User: One tyrosine stands out at the binding site of this target, the STAS domain-containing protein from Pseudogulbenkiania, because most of its neighbours are leucines and alanines. How does the starting minibinder meet it?
Target sequence: MNDTAASSRLQLSGRIDMDSAAAQLAQLKRQLNGSAAQEIDLSGVTASDSAALALLLELVRHGRQGGRVLRIGTLPPTLASLARLYGLDELLQGPSGNLS
Starting binder sequence: SKEKLKKAFKFGEAANKKGPSSNTLSELLGLVKKLGSISKLPPQEKQYQKLEKLAEAGDEEAFKKEFKKIIREFLQ

Predicted complex (target, then binder):
Amino acid sequence: MNDTAASSRLQLSGRIDMDSAAAQLAQLKRQLNGSAAQEIDLSGVTASDSAALALLLELVRHGRQGGRVLRIGTLPPTLASLARLYGLDELLQGPSGNLS
Amino acid sequence: SKEKLKKAFKFGEAANKKGPSSNTLSELLGLVKKLGSISKLPPQEKQYQKLEKLAEAGDEEAFKKEFKKIIREFLQ
């Protein structure tokens, strides 16, 4: 069974907008600091705007400042399209994630 | 910073007749502003001003280059 999966991934879900981003970010930083998570999973996010991208970028930065290289998991289709349109996909996933 | 965003939206409306990328520039500027709202180490004010100048000039290539530079530095 995959009981240890919860400690290896930081799970995001639901709606992320600027009204909720600060509280969600604080909660996720606490979870990150208390776990061994190495990947951010956004598959459950129903993003409505670029607030989700901003939250994601800050999480990656926060992890790096703590000495942790977080990998970005699969983005929901609308968020993935937005990241690609903005040219952020290579900054978030391309260079580090697929090079093995 | 909301007034700067409104100005970018007005520029985007006028530039809409030039092409669809003008809406994208205001959205990119909005993303940088959102990073400033939630980060302990926000982008510097001179970087915001440079992006705004480039958007007002309609210089999409320079804007996107500066935008990516800001994001790379943020992730450092």

Advisor: That residue is the target's Tyr86. Binder Glu27 hydrogen-bonds to it and Leu28 lies against it, both from helix 2. Farther along that helix, Leu31, Lys34, Leu35 and Ile38 cover target residues such as Met18, Leu25 and Ala54. Helix 4 covers Leu57, Leu88 and Leu91, while the loop after helix 2 meets Glu58 and Arg61. All structures and binding outcomes here are computational estimates from predicted interfaces; nothing has been measured. Each variant below makes two swaps in the working design, so credit or blame is usually shared.

User: Start with helix 4. What do p.Phe74Tyr and p.Leu75Tyr do together?

Advisor: This variant is computed to be strongly unfavorable, so the starting design remains the working design. Phe74 touches the target's Leu57, Glu58 and Arg61, and Leu75 touches Leu57 and Val60. With both tyrosines, the model finds no reliable placement, so there are no new contacts to interpret. Added polarity and bulk beside leucine and valine may be the problem.

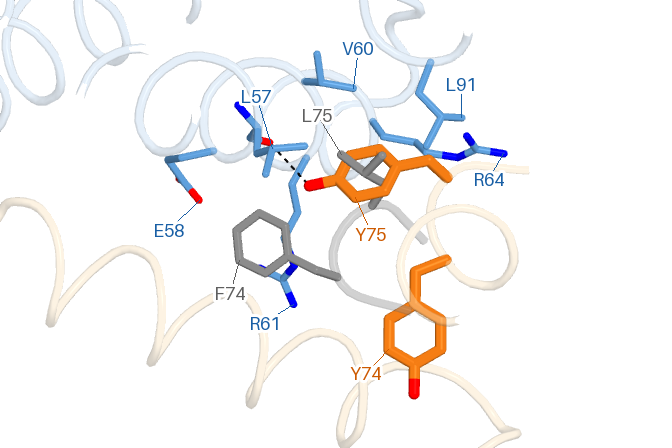
Binder swaps p.Phe74Tyr and p.Leu75Tyr near target Leu57, Glu58, Val60 and Arg61, with the old side chains gray, the new ones orange and the target blue. Each close-up shows one of several predicted models, with close polar atoms joined by dashes; some don't hold up in repeat predictions, and the text doesn't count them.

User: On helix 2, how about p.Glu27Ser with p.Lys34Asp?

Advisor: Together they are computed to be unfavorable, and neither is kept. Ser27 still touches Tyr86 but loses Glu27's hydrogen bond. Asp34 keeps the hydrogen bond to target Ser50 and the contact with Met18, but no longer reaches Ala51. Both new side chains are shorter, which probably costs contact, although Leu31 gains Ser50.

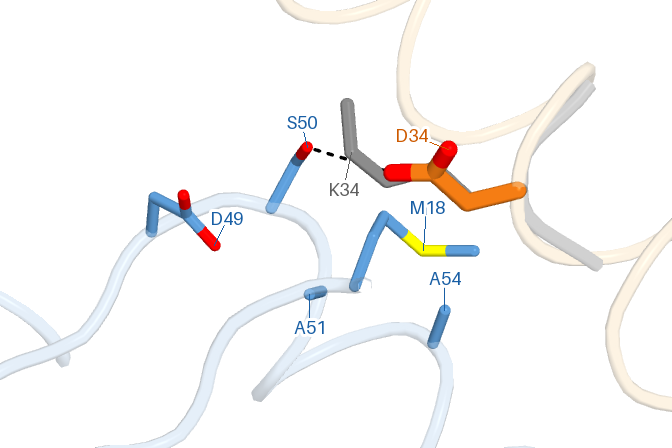
Binder swap p.Lys34Asp near target Met18, Ser50 and Ala51.

User: Next, p.Ser37Ala near the end of helix 2 and p.Leu41Asp in the loop after it?

Advisor: The pair is computed to be favorable, and both swaps carry forward. Position 37 only grazes the target's Met18 before and after. Position 41 stays against Arg61, where aspartate's negative charge plausibly suits the arginine better than leucine does. Ile38 loses its contact with Glu58, evidently a tolerable loss in the model.

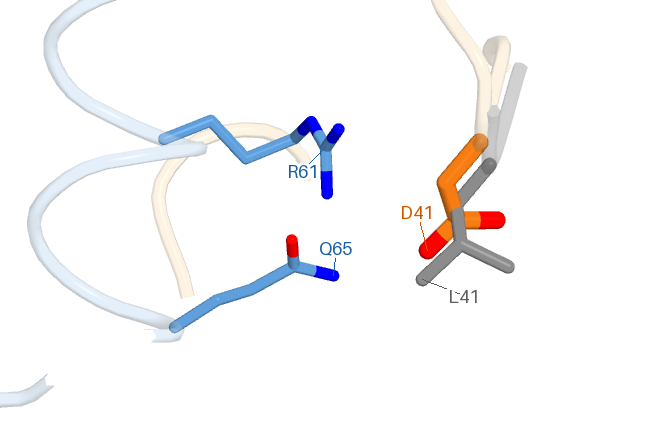
Binder swap p.Leu41Asp near target Arg61 and Gln65.

User: What about p.Ser39Asp in the loop, combined with p.Phe74Tyr on helix 4?

Advisor: A strongly unfavorable result is computed, and the working design stands. Ser39 had a hydrogen bond to the target's Glu58, and Phe74 touched Leu57, Glu58 and Arg61. The variant has no dependable modelled placement, so its contacts cannot be read. Putting a negative aspartate near negative Glu58 may contribute, but the swaps are not separated.

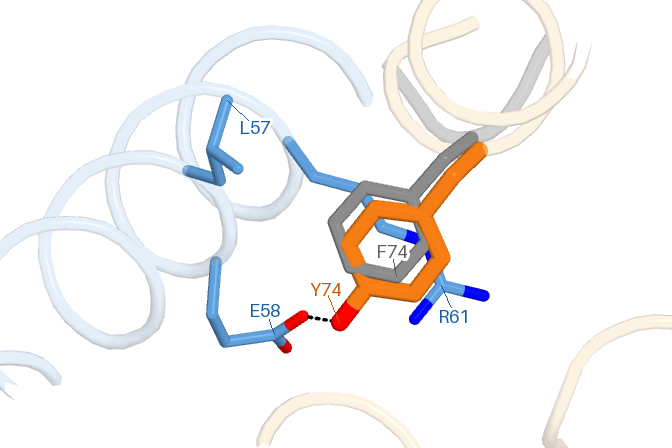
Binder swap p.Phe74Tyr near target Leu57, Glu58 and Arg61.

User: And p.Glu27Gln with p.Leu31Pro, both on helix 2?

Advisor: That variant is computed to be strongly unfavorable and is dropped. Gln27 loses touch with Tyr86 altogether. Pro31 keeps Tyr86 and meets Ser50, but gives up Leu53 and Ala54. The binder also shifts on the target: Ile38 gains Ala22, Lys68 gains Leu91, and Ser39 loses its hydrogen bond to Glu58. Proline fits poorly inside a helix, a likely contributor.

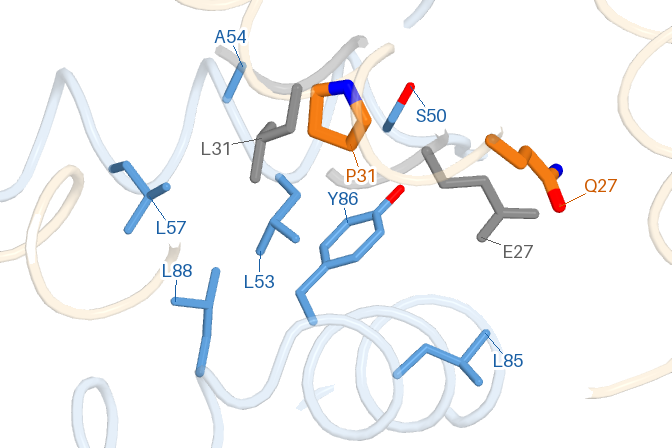
Binder swaps p.Glu27Gln and p.Leu31Pro near target Ser50, Leu53, Ala54 and Tyr86.

User: Does p.Glu27Gln fare differently alongside p.Ile71Gln on helix 4?

Advisor: No, this combination too is computed to be strongly unfavorable. Glu27 starts with its hydrogen bond to Tyr86, and Ile71 starts against the target's Leu57, Leu88 and Leu91. No trustworthy placement emerges for the variant. Polar glutamine is probably a poor match for three leucines, though the change at 27 may matter as well.

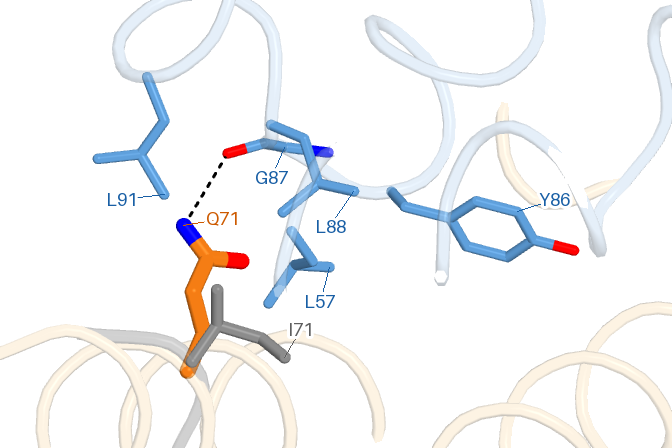
Binder swap p.Ile71Gln near target Leu57, Leu88 and Leu91.

User: Consider p.Ser21Glu and p.Leu28Met, again on helix 2.

Advisor: These are computed to be favorable, and both join the working design. Position 21 has no lasting contact with the target in either form. Met28 stays on Tyr86, as Leu28 did, while Thr24 gains Leu85 and Phe67 gains Tyr86. Methionine's flexible, nonpolar side chain may suit the tyrosine, but the variant does not isolate it from Glu21.

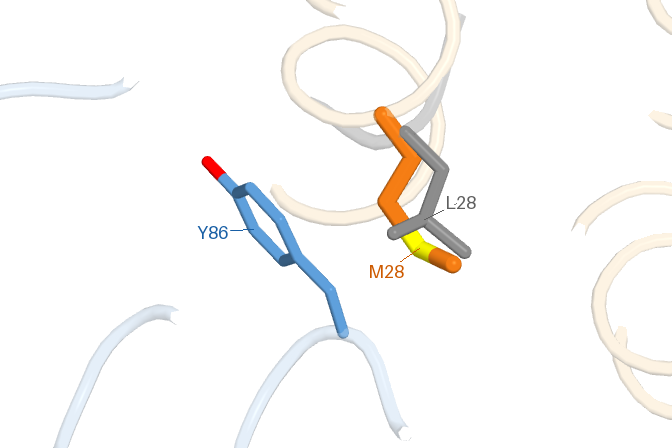
Binder swap p.Leu28Met beside target Tyr86.

User: What if Glu27 keeps its charge but shortens, p.Glu27Asp, with p.Phe67Ile on helix 4?

Advisor: The outcome is computed to be unfavorable, so the working design is unchanged. Asp27 still touches Tyr86 without the hydrogen bond. Ile67 loses both of Phe67's partners, Tyr86 and Leu88. Elsewhere, Ile38 trades Leu25 for Met18, Ala21 and Leu55, and Ser39 loses its hydrogen bonds to Glu58 and Arg61. Smaller side chains at 27 and 67 probably reach less well.

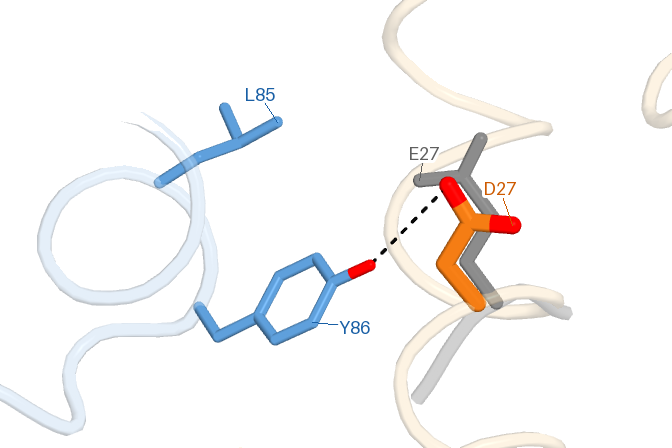
Binder swap p.Glu27Asp near target Leu85 and Tyr86.

User: Then a greasy choice, p.Glu27Ile, with p.Leu31Met?

Advisor: It is computed to be strongly unfavorable. Ile27 remains against Tyr86 but cannot replace the side-chain hydrogen bond. Met31 keeps Ser50, Ala54 and Tyr86, swapping Leu53 for Leu57. There are even gains: a salt bridge from Asp41 to the target's Arg61, and Leu75 touching Leu99. The lost polar contact may matter, but the contacts do not explain so large a drop.

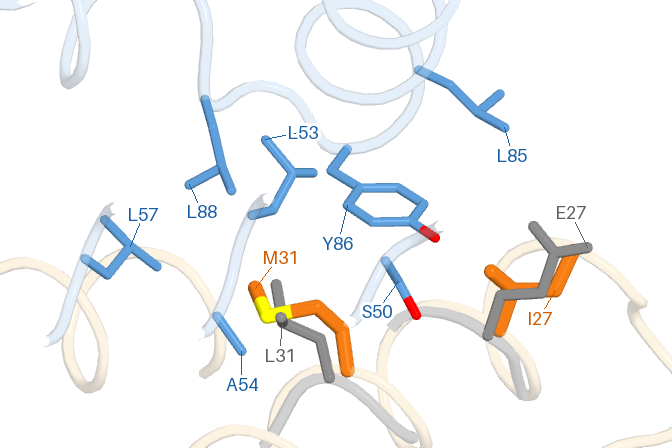
Binder swaps p.Glu27Ile and p.Leu31Met near target Ser50, Leu53, Ala54 and Tyr86.

User: How about reversing the charge with p.Glu27Lys, plus the gentle p.Ile71Leu?

Advisor: The model computes this variant to be unfavorable, and it is not kept. Lys27 touches Tyr86 but has no hydrogen bond to it. Leu71 retains all three leucine partners, Leu57, Leu88 and Leu91. Ser39 also loses its hydrogen bond to Arg61. Since position 71 keeps its contacts, the change at 27 is the likelier source of trouble, though not a proven one.

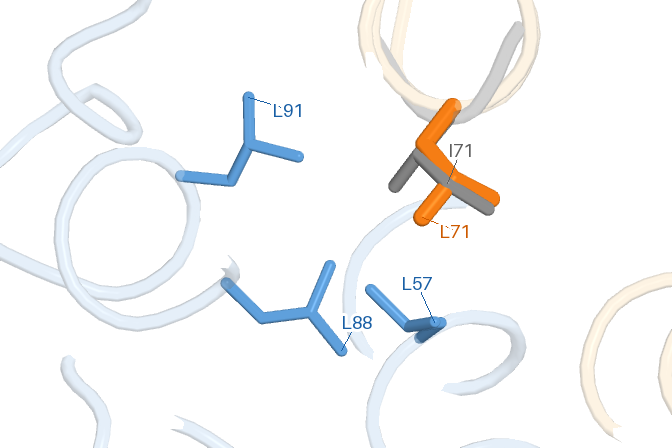
Binder swap p.Ile71Leu near target Leu57, Leu88 and Leu91.

User: At the end of helix 2 and into the loop, p.Ile38Leu with p.Ser39Thr?

Advisor: This one is computed to be neutral, so the working design stays put. Leu38 keeps Ala54 and exchanges Leu25 for Met18, Ala21, Ala22 and Leu55. Thr39 preserves the hydrogen bonds to Glu58 and Arg61. Both swaps conserve the character of the side chain, which fits the lack of change.

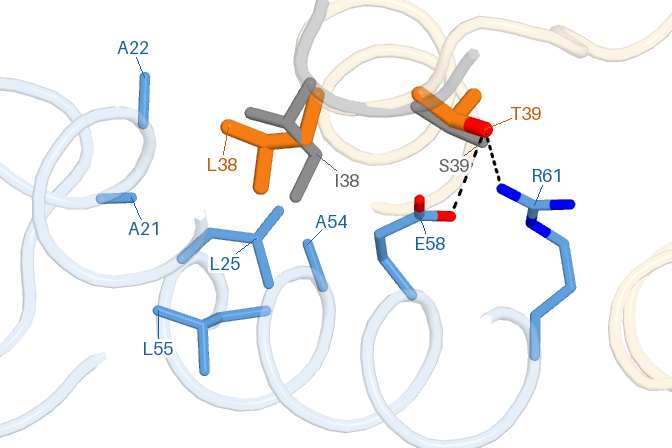
Binder swaps p.Ile38Leu and p.Ser39Thr near target Leu25, Ala54, Glu58 and Arg61.

User: Now p.Asn23Gln and p.Lys33Ala on helix 2?

Advisor: Both are carried forward, because the pair is computed to be favorable. Neither position has a lasting target contact before or after, so direct contact does not explain the gain. Elsewhere, Leu31 adds Leu57, and the backbone of Lys40 hydrogen-bonds to Glu58. Whether those changes drive the result is unclear.

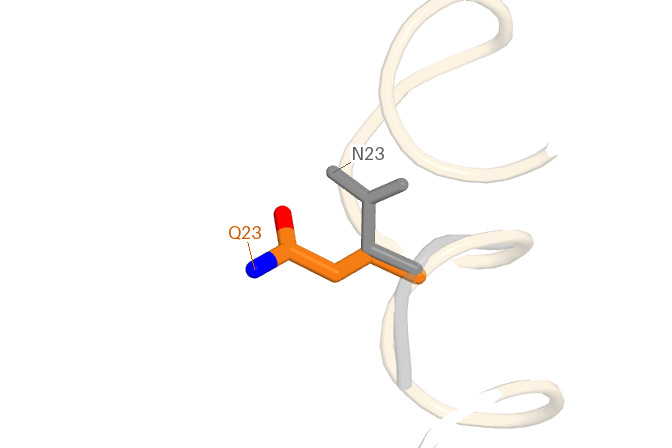
Binder swap p.Asn23Gln, with no target residue close enough to be drawn.

User: Try p.Leu35Tyr on helix 2 with p.Phe67Met on helix 4.

Advisor: Strongly unfavorable is the computed verdict. Leu35 sits on Ala54 and Leu57; Tyr35 merely grazes Ala54. Met67 keeps Tyr86 but loses Leu88. Lys64 gains Tyr86 and a side-chain hydrogen bond to the backbone of Leu85, yet contacts from Leu31 to Leu57, Ser39 to Arg61 and the Lys40 backbone to Glu58 disappear. Tyrosine is probably too large or too polar at 35.

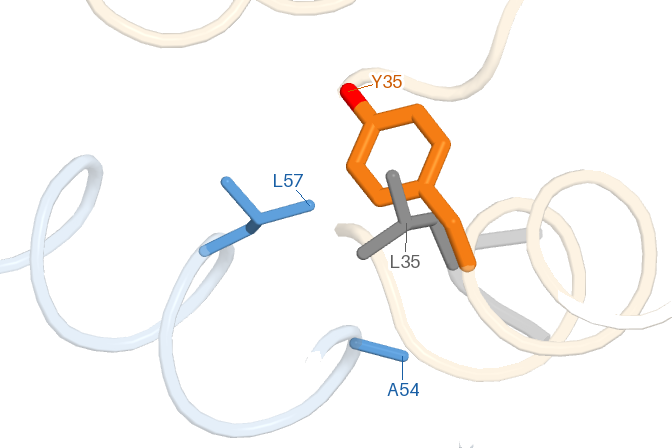
Binder swap p.Leu35Tyr near target Ala54 and Leu57.

User: What happens with p.Ile38Leu and p.Lys40Gly?

Advisor: The variant is computed to be neutral, and the working design is retained. Leu38 again gives up Leu25, keeps Ala54 and picks up Met18, Ala21 and Ala22. Gly40 loses the backbone hydrogen bond to Glu58 and only brushes Glu58 and Arg61. That bond may therefore contribute little, unless Leu38 offsets its loss.

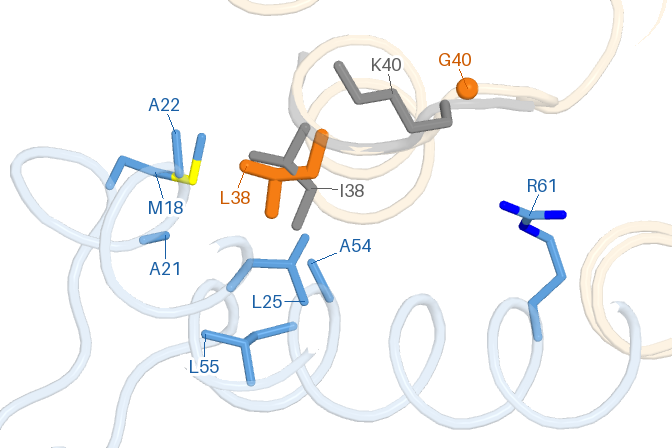
Binder swaps p.Ile38Leu and p.Lys40Gly near target Met18, Leu25, Ala54 and Arg61.

User: Back on helix 4, p.Phe74Tyr with p.Leu75Phe?

Advisor: It is computed to be strongly unfavorable, despite a readable interface. Tyr74 keeps Leu57, Glu58 and Arg61 and adds a hydrogen bond to Glu58. Phe75 keeps Leu57, Val60 and its backbone hydrogen bond to Arg64, trading Leu99 for Leu91. Leu31, Ser39 and the Lys40 backbone lose contacts with Leu57, Arg61 and Glu58 respectively. Extra bulk at 75 may disturb the fit, but the contacts leave much unexplained.

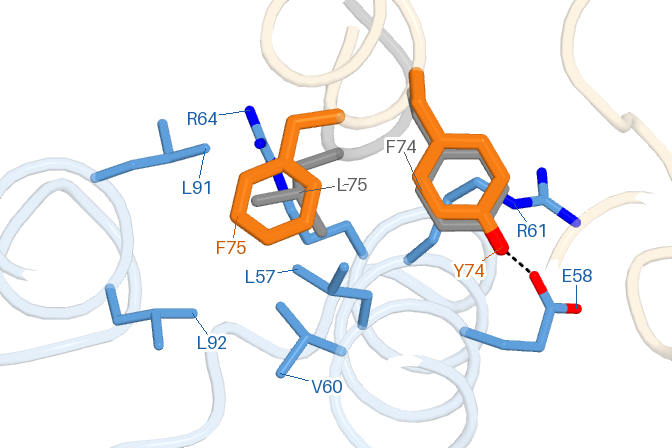
Binder swaps p.Phe74Tyr and p.Leu75Phe near target Leu57, Glu58, Val60 and Arg64.

User: And p.Glu27Leu with p.Lys34Trp on helix 2?

Advisor: Computed to be unfavorable, this pair is set aside. Leu27 still touches Tyr86, but its hydrogen bond now runs from its backbone to Ser50. Trp34 keeps Met18, Ser50 and Ala51 and adds Ala21 and Ala54, while losing Lys34's hydrogen bond to Ser50. Greater nonpolar contact apparently does not make up for the lost polar ones.

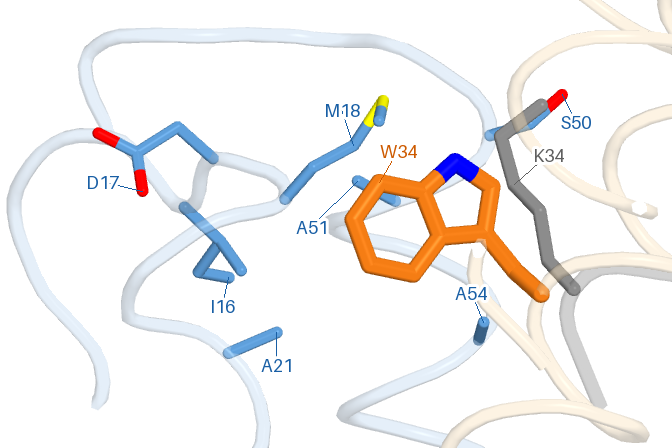
Binder swap p.Lys34Trp near target Met18, Ala21, Ser50 and Ala54.

User: Could p.Met28Val on helix 2 and p.Lys68Gln on helix 4 work?

Advisor: They are computed to be unfavorable. Val28 keeps Tyr86 and adds Leu82, and Gln68 replaces a slight touch on Gly87 with a side-chain hydrogen bond to Tyr86's backbone. Phe63 and Lys64 also gain Tyr86, and Lys64 hydrogen-bonds to Leu85's backbone. But Glu27 loses Tyr86 entirely, as does Leu31. Valine's shorter side chain may support this site less well.

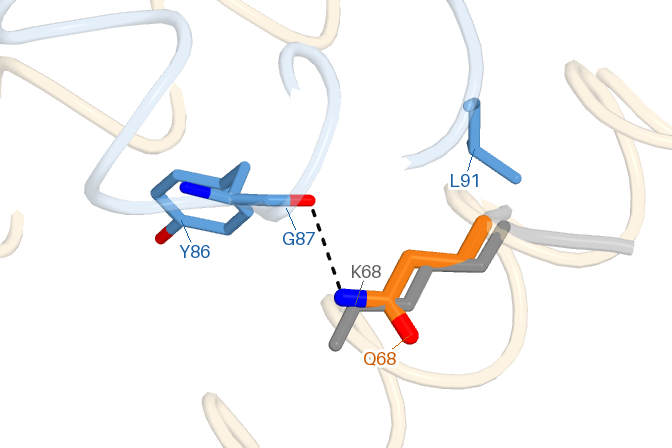
Binder swap p.Lys68Gln near target Tyr86, Gly87 and Leu91.

User: What about larger rings, p.Ile38Phe and p.Lys40Tyr?

Advisor: That variant is computed to be unfavorable and goes no further. Phe38 keeps Leu25 and Ala54 and adds Met18, Ala21 and Leu55. Tyr40 loses the backbone hydrogen bond to Glu58, only skimming Glu58 and Lys29, and Asp41 loses Arg61. The added bulk may disturb the loop, though the variant cannot say which ring is responsible.

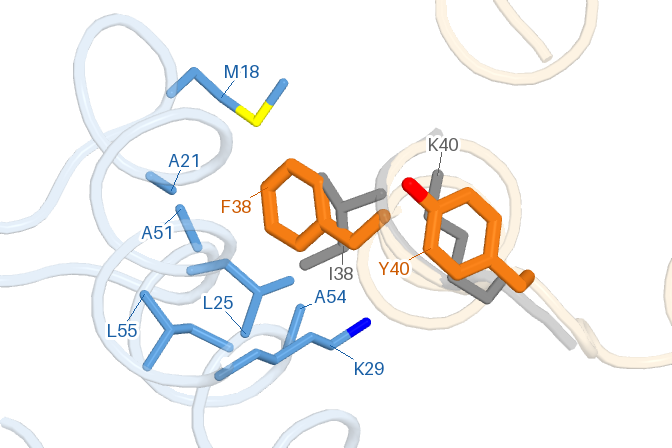
Binder swaps p.Ile38Phe and p.Lys40Tyr near target Met18, Leu25, Lys29 and Ala54.

User: On helix 4, p.Arg72Glu with p.Phe74Ser?

Advisor: The pair is computed to be strongly unfavorable. Glu72 rests on Leu91, where Arg72 made only light contact with Leu91 and Leu99. Ser74 loses Leu57 and Glu58 and hardly meets Arg61. Contacts from Leu31 to Leu57, Ser39 to Arg61 and Asp41 to Arg61 also vanish. Losing phenylalanine's large nonpolar surface is a likely cause, with Glu72 a possible partner in it.

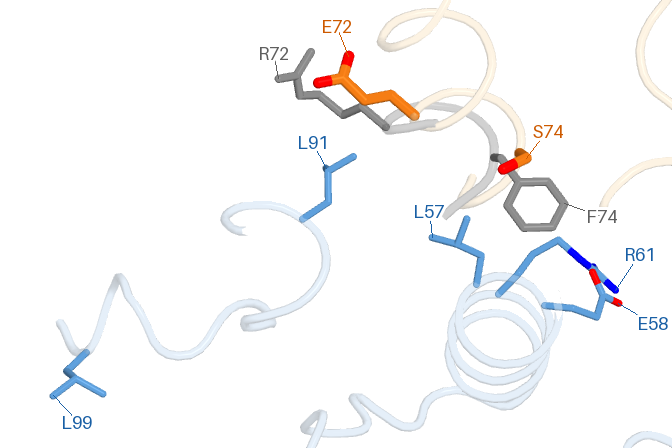
Binder swaps p.Arg72Glu and p.Phe74Ser near target Leu57, Glu58, Arg61 and Leu91.

User: Which design comes out best overall, and what does this target want from a binder?

Advisor: The best is the working design with p.Ser37Ala, p.Leu41Asp, p.Ser21Glu, p.Leu28Met, p.Asn23Gln and p.Lys33Ala. Compared with the start, it is computed to be strongly favorable.
Final binder sequence: SKEKLKKAFKFGEAANKKGPESQTLSEMLGLVAKLGAISKDPPQEKQYQKLEKLAEAGDEEAFKKEFKKIIREFLQ

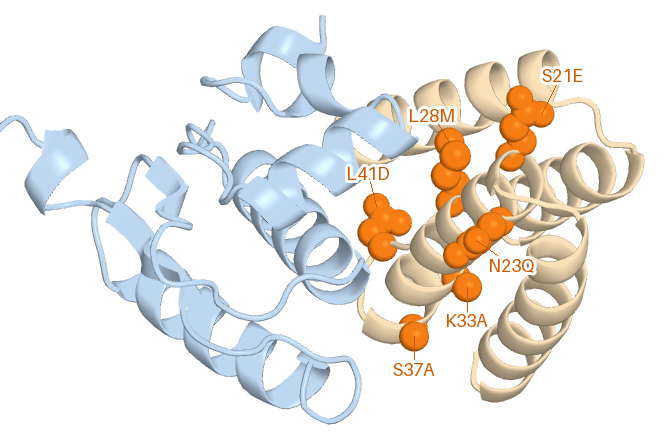
The whole final complex, with the target pale blue, the binder pale orange and the side chains that differ from the start shown as orange spheres.

At Tyr86, the predictions favor glutamate at binder position 27, with methionine at 28 and phenylalanine at 67 alongside. Every replacement tried at 27 loses the side-chain hydrogen bond and scores worse, but each came with a second swap, so the evidence is consistent rather than clean.

Along the target's leucines and alanines, they favor nonpolar side chains that fit: leucine at 31, 35 and 75, isoleucine at 71 and phenylalanine at 74. Proline at 31, glutamine at 71, serine at 74 and tyrosine at 35, 74 or 75 all appear in strongly unfavorable pairs. Position 38 seems to accept isoleucine or leucine; phenylalanine is doubtful.

At the polar edge, lysine at 34 pairs contact with a hydrogen bond to Ser50, serine or threonine at 39 can serve Glu58 and Arg61, and aspartate at 41 suits Arg61. Aspartate at 39, near Glu58, looks risky. Position 40 tolerates glycine in one neutral pair. The broad lesson is to match size and polarity together: several variants gain contacts and still score worse, so more contact alone is not a reliable guide.